Editing an antibody Fv against UPF0297 protein Cphy_2298

The target is UPF0297 protein Cphy_2298 from Lachnoclostridium phytofermentans.

Target sequence (residues named without a prefix): MQEINNTQYFRVQKQPEIVVKDVIDIVYLALTEKGYNPVNQIVGYIMSGDPTYITNHRNARSLIMKVERDEILEELMHYYIDNHLKRR

Starting Fv (heavy chain H: and light chain L:, each numbered sequentially): VH: QITLKESGPTLVKPTQTLTLTCSFSGFSLDDDGVAVGWIRQPPGKALEWLALIQDDGKGYHTTSLKTRLTISKDTSKNQVVLTMTNMDPVDTATYYCARVELSKNSPDKTIKIWGQGTTVTVSS VL: ELVLTQPPSVSAAPGQKVTISCSGSSSNSGRIAASWYQQLPGTAPKLLIYDSNKRPSGIPDRFSGSKSGTSATLGITGLQTGDEADYYCGTYDVLKKAVVFGGGTELTVL

All structures and binding effects here are computed rather than measured, and may be mistaken.

Step 1. H:D55→T replaces a CDR-H2 aspartate that rests against T52 and forms a salt bridge with R61. Compared with the reference (the best design so far, here the start), the edit produces equivalent predicted binding. Threonine only grazes those residues, so the salt bridge seems dispensable. The edit is not kept.

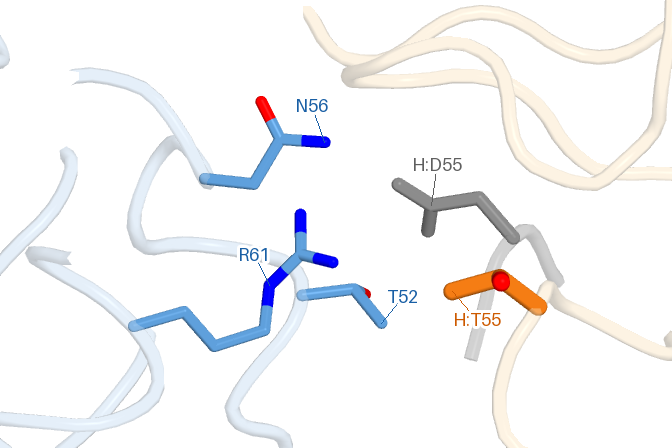
H:D55→T near T52 and R61, with the old side chain gray, the new one orange and target residues blue. The close-ups each come from a single predicted structure, whose polar contacts are dashed; the discussion ignores those that don't recur across predictions.

Step 2. H:D32→W + H:K104→Y + L:K97→Y introduces aromatic rings. H:D32 bonds with T55, R61 and the N56 backbone, while the lysines hydrogen-bond to the backbones of K34 and S48, respectively. The predicted call is no difference, and the reference stands. Tryptophan spreads over a patch including L31, Y36 and I54, H:Y104 loses the K34 bond, and L:Y97 reaches D50. Added packing may merely offset lost polar bonds.

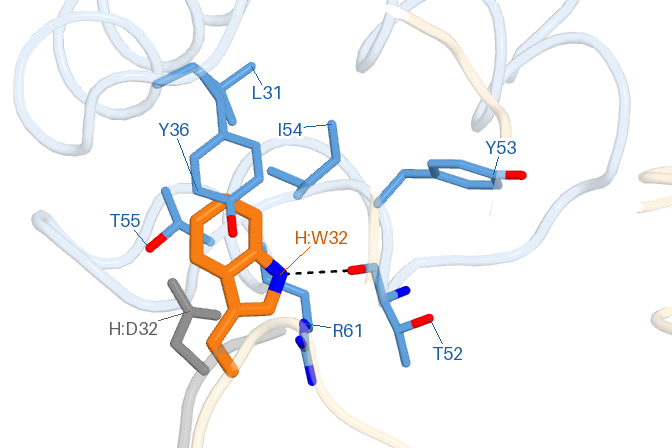
H:D32→W among L31, Y36, I54 and T55.

Step 3. H:P107→G removes a CDR-H3 ring lying against N40 and Y53. This variant's modelled affinity appears lower than the reference's. Glycine keeps the backbone hydrogen bond to Y53 but has no side chain to pack. That loss, perhaps with a floppier loop, probably explains the drop.

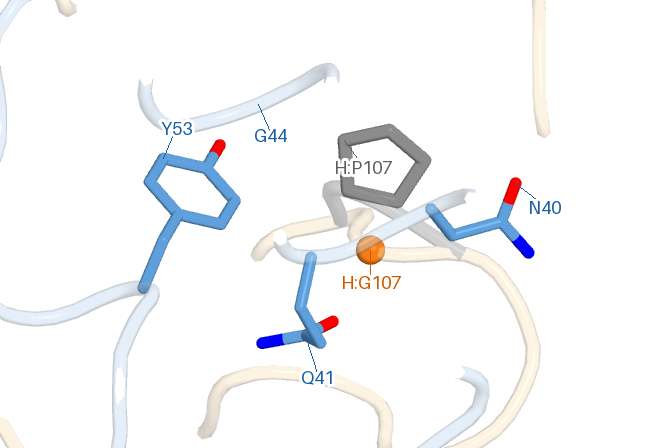
H:P107→G beside N40, G44 and Y53.

Step 4. H:D56→N + H:P107→Q + L:Y92→I changes that proline, an aspartate touching T52 near the like-charged D50, and a tyrosine skimming D50 and Y53. Predicted affinity sinks far below the reference. The variant cannot be placed reliably on the target, so its contacts offer no explanation and no single edit can be blamed.

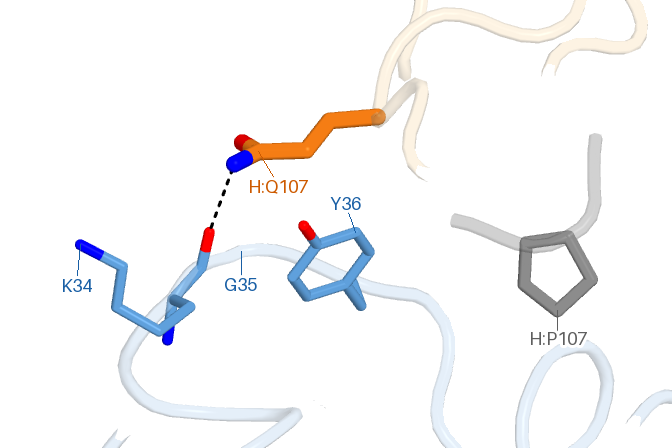
H:P107→Q near K34, G35 and Y36, with the old binder laid onto the new pose.

Step 5. H:D32→H + H:S106→H + H:K109→R alters the aspartate at T55 and R61, a serine brushing N40 and Q41, and a lysine that pairs with D50, bonds to T52 and leans on Y53. The edits produce far looser predicted binding than the reference. H:H32 gains Y36 but loses R61, and H:H106 stays peripheral. Arginine holds D50 and T52, yet both it and H:P107 lose Y53, which may contribute to the fall.

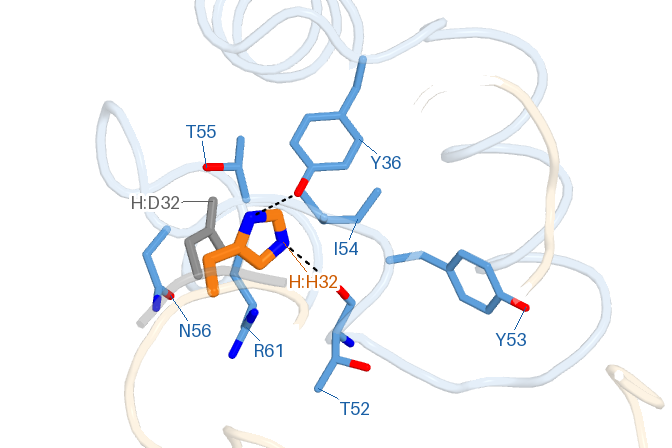
H:D32→H among Y36, T52, T55 and R61.

Step 6. H:D32→E lengthens the CDR-H1 acid that bonds with T55, R61 and the N56 backbone. The predicted call is better, and this becomes the reference. Glutamate gives up the R61 salt bridge, keeps T55 and N56, and adds a hydrogen bond to Y36. Its extra methylene probably places the carboxylate more comfortably among these donors.

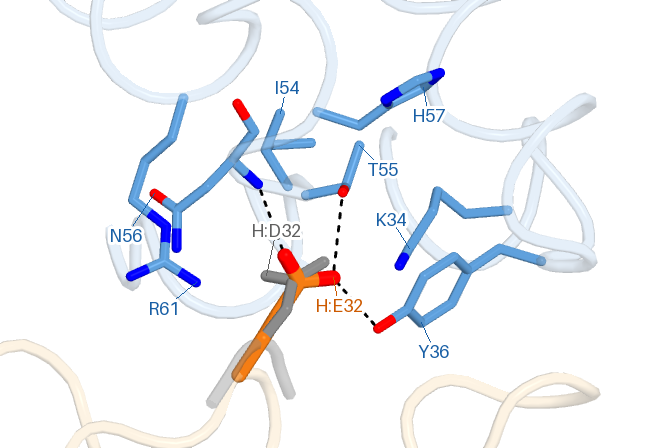
H:D32→E among Y36, T55, N56 and R61.

Step 7. H:S106→T + H:P107→M + L:K97→R changes the peripheral serine, the proline on N40 and Y53, and the lysine at S48. Computed affinity appears higher than the reference's, and all three edits are carried forward. Methionine extends along the target helix to V43, G44 and M47. Arginine keeps the S48 backbone bond and meets D50, while threonine makes little contact. Burying more nonpolar surface is a plausible reason, though no edit is isolated.

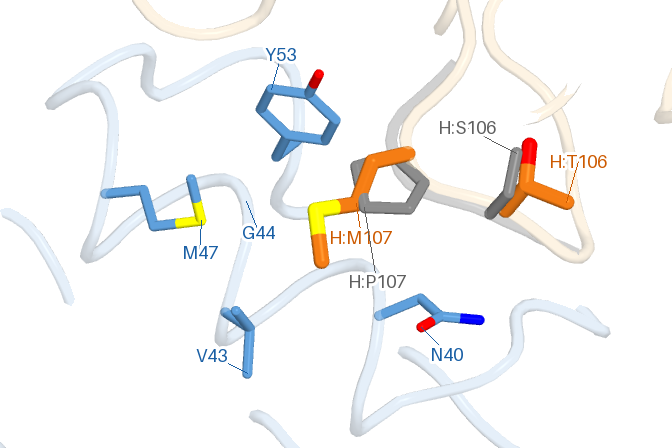
H:P107→M + H:S106→T beside N40, V43, G44, M47 and Y53.

Step 8. H:D55→G + H:K104→S trims the aspartate at T52 and R61 and the lysine that lies on Y36 and bonds to the K34 backbone. Affinity is expected to sink below the reference. Glycine makes no lasting contact, its neighbor H:D56 leaves T52, and serine loses K34. Since step 1 tolerates losing the salt bridge, a loosened CDR-H2 may matter more, but the serine could also contribute.

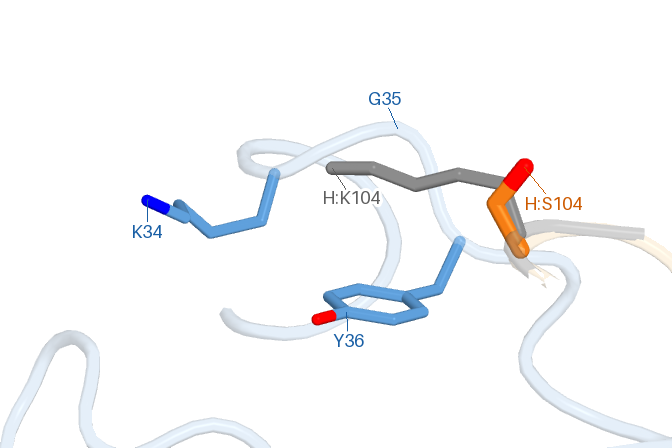
H:K104→S beside K34, G35 and Y36.

Step 9. H:L102→K + H:M107→R + L:R31→K replaces a leucine on Y53, the methionine along the helix and an arginine grazing M47. The edits produce predicted binding equivalent to the reference, which stays. H:K102 and H:R107 hydrogen-bond to Q41 and N40, respectively, and the CDR-H3 backbone also engages Q41. L:K31 has no stable contact. The new bonds may compensate for packing lost at G44 and M47.

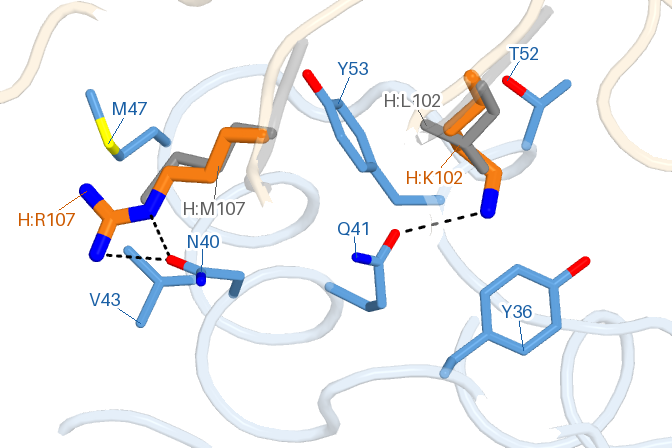
H:M107→R + H:L102→K near N40, Q41, V43 and Y53.

Step 10. H:Q54→N + H:M107→P + L:R97→K shortens a glutamine hydrogen-bonded to D50 and T52 and reverses the step 7 edits at the helix and S48. The predicted call is no difference, so nothing is kept. Asparagine loses the T52 bond, proline covers less helix, and L:R31 now meets V43. The contacts do not clearly explain the tie, which cautions against crediting methionine alone for step 7.

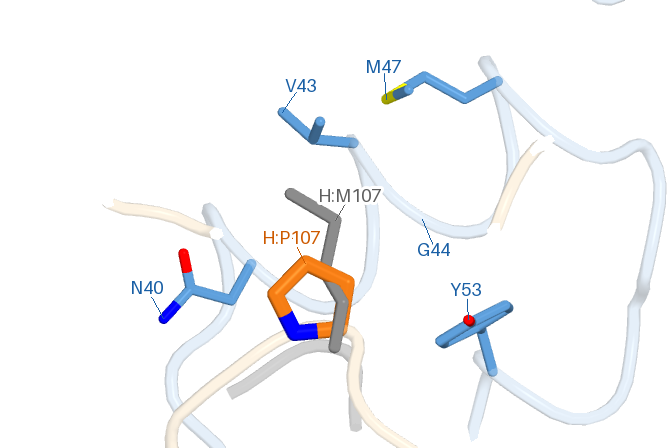
H:M107→P beside N40, V43, M47 and Y53.

Step 11. H:E32→H exchanges the glutamate bonded to Y36, T55 and the N56 backbone. Modelled affinity seems lower than the reference's. Histidine bonds to T55 and the T52 backbone, but only rests against Y36 and loses N56. A flexible carboxylate probably suits this cluster of donors better than the ring does.

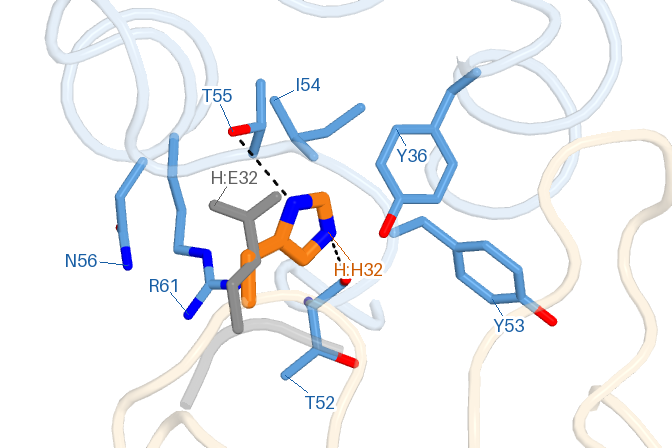
H:E32→H among Y36, T52, T55 and N56.

Step 12. H:K109→I replaces the lysine that engages D50, T52 and Y53. Predicted affinity falls below the reference. Isoleucine, shorter and uncharged, finds no steady partner. Other variants lose the lysine's T52 or Y53 contact without penalty, so the D50 salt bridge is probably its main contribution.

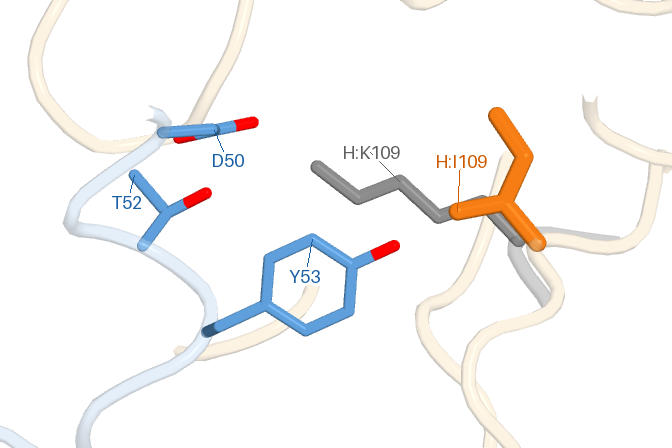
H:K109→I near D50, T52 and Y53.

Step 13. H:K104→W changes the lysine that touches K34 and Y36 and pairs backbone to backbone with N37. The edit produces computed binding equivalent to the reference and is not kept. Tryptophan loses K34 but retains Y36 and N37, and reaches Q41, Y53, I54 and T55. The wider footprint brings no net gain, perhaps because the retained contacts do most of the work.

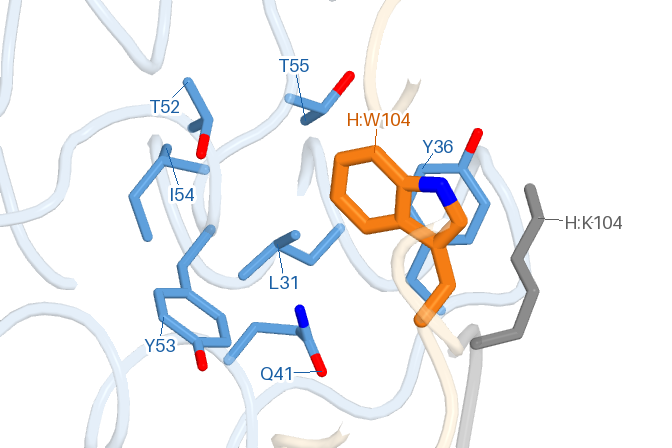
H:K104→W among Y36, Q41, Y53 and I54.

Step 14. L:R97→N shortens the CDR-L3 arginine that bonds to the S48 backbone and lies against D50. The predicted call is no difference, and arginine stays. Asparagine leaves D50 but preserves the S48 bond, suggesting that positive charge is unnecessary here.

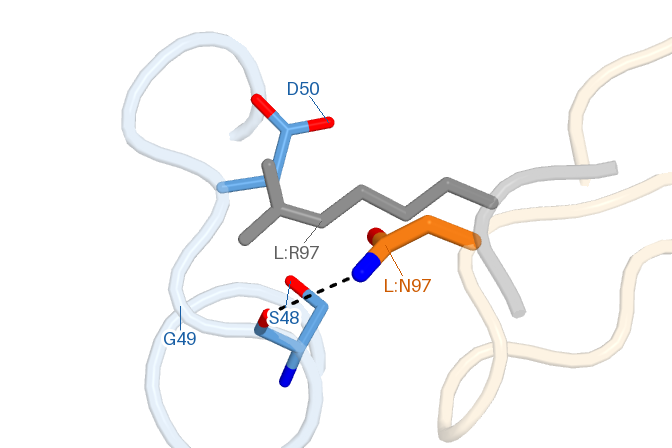
L:R97→N beside S48, G49 and D50.

Step 15. H:T106→H enlarges a residue that only brushes N40 and Q41. Predicted affinity seems the same as the reference's, so threonine remains. Histidine is just as peripheral, which suggests that the drop in step 5 comes from the other edits there.

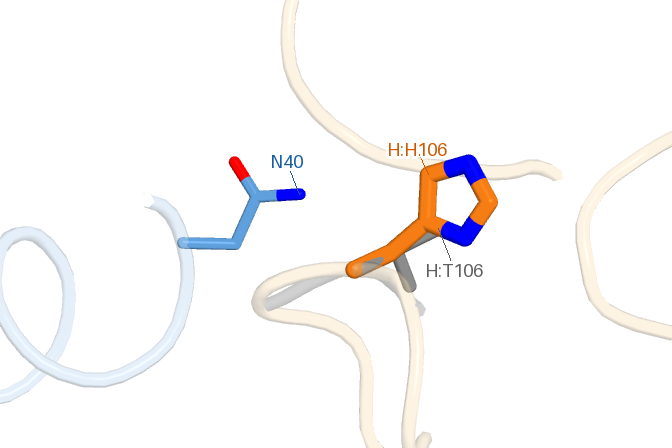
H:T106→H near N40.

Step 16. H:E32→D + H:Q54→L + H:M107→R changes the glutamate at Y36, T55 and N56, the glutamine at D50 and T52, and the methionine on the helix. Affinity is predicted to sink far below the reference. Aspartate regains R61 but loses Y36 and N56, leucine cannot hydrogen-bond to D50 or T52, and arginine still covers much of the helix. Undoing step 6 probably costs something, and a nonpolar group beside D50 may add to it.

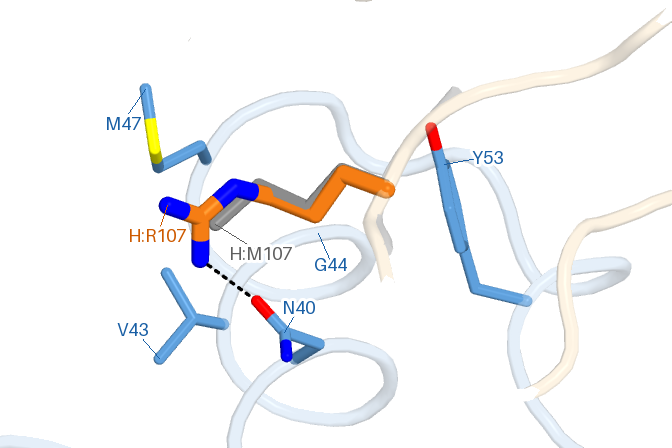
H:M107→R beside N40, V43, G44 and Y53.

Step 17. H:N105→L + H:M107→V + L:R31→L replaces an asparagine whose backbone bonds to N40, the methionine on the helix and the arginine near M47. The edits produce looser predicted binding than the reference. The N40 bond survives, but valine falls short of V43, G44 and M47, and L:L31 makes no lasting contact. Reduced helix coverage is a possible cause, though the edits cannot be separated.

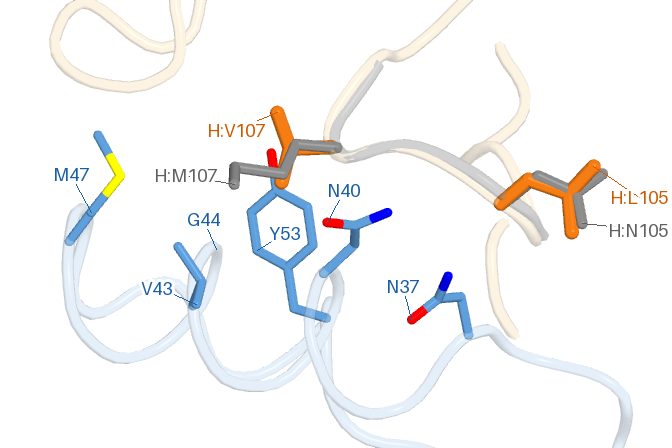
H:M107→V + H:N105→L near N37, N40, V43 and Y53.

Step 18. H:Q54→N + L:L95→P alters the glutamine bonded to D50 and T52 and a leucine touching M47. The predicted call is slightly better, making this the reference. Asparagine keeps the D50 bond and still touches T52, proline stays on M47, and L:V94 gains G44. Proline may steady CDR-L3, but neither edit is tested alone.

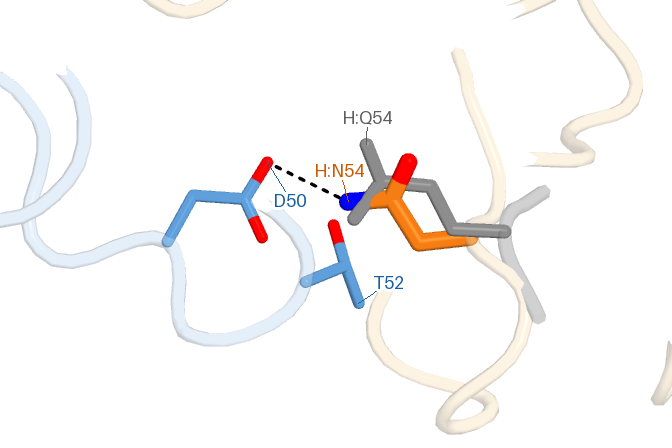
H:Q54→N beside D50 and T52.

The best design overall comes from step 18 and is predicted to bind far better than the start, with a confidently modelled interface. It carries H:D32→E + H:Q54→N + H:S106→T + H:P107→M + L:L95→P + L:K97→R.

Final Fv: VH: QITLKESGPTLVKPTQTLTLTCSFSGFSLDDEGVAVGWIRQPPGKALEWLALINDDGKGYHTTSLKTRLTISKDTSKNQVVLTMTNMDPVDTATYYCARVELSKNTMDKTIKIWGQGTTVTVSS VL: ELVLTQPPSVSAAPGQKVTISCSGSSSNSGRIAASWYQQLPGTAPKLLIYDSNKRPSGIPDRFSGSKSGTSATLGITGLQTGDEADYYCGTYDVPKRAVVFGGGTELTVL

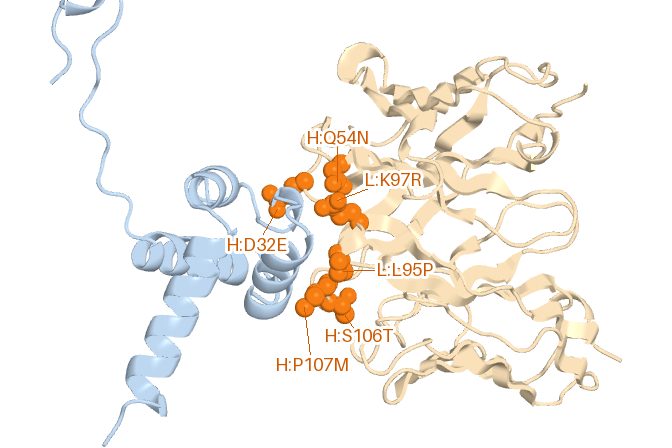
The final complex, with the target pale blue, the binder pale orange and side chains that differ from the start as orange spheres.

Against this target, the predictions most clearly favor glutamate at H:32, reaching Y36, T55 and N56, and lysine at H:109, pairing with D50. At H:107 they favor a side chain that packs against the helix around N40. Methionine, which extends to V43 and G44, appears in the best design, although proline and arginine each tie with it in certain combinations. Less directly, they favor an amide at H:54 to hydrogen-bond with D50.

Around these positions, the backbones of H:104 and H:105 hold N37 and N40, and nonpolar L:94 and L:95 cover M47. There is room for variety at H:104, H:106 and L:97, where quite different side chains leave predicted binding level.

The predictions disfavor histidine or the shorter aspartate at H:32, glycine at H:107 and isoleucine at H:109. Leucine at H:54, glycine at H:55, glutamine or valine at H:107 and arginine at H:109 are suspect, but only as parts of losing combinations. Large aromatics widen the contact area without a predicted gain, so well-placed polar groups and snug helix packing look more useful than bulk.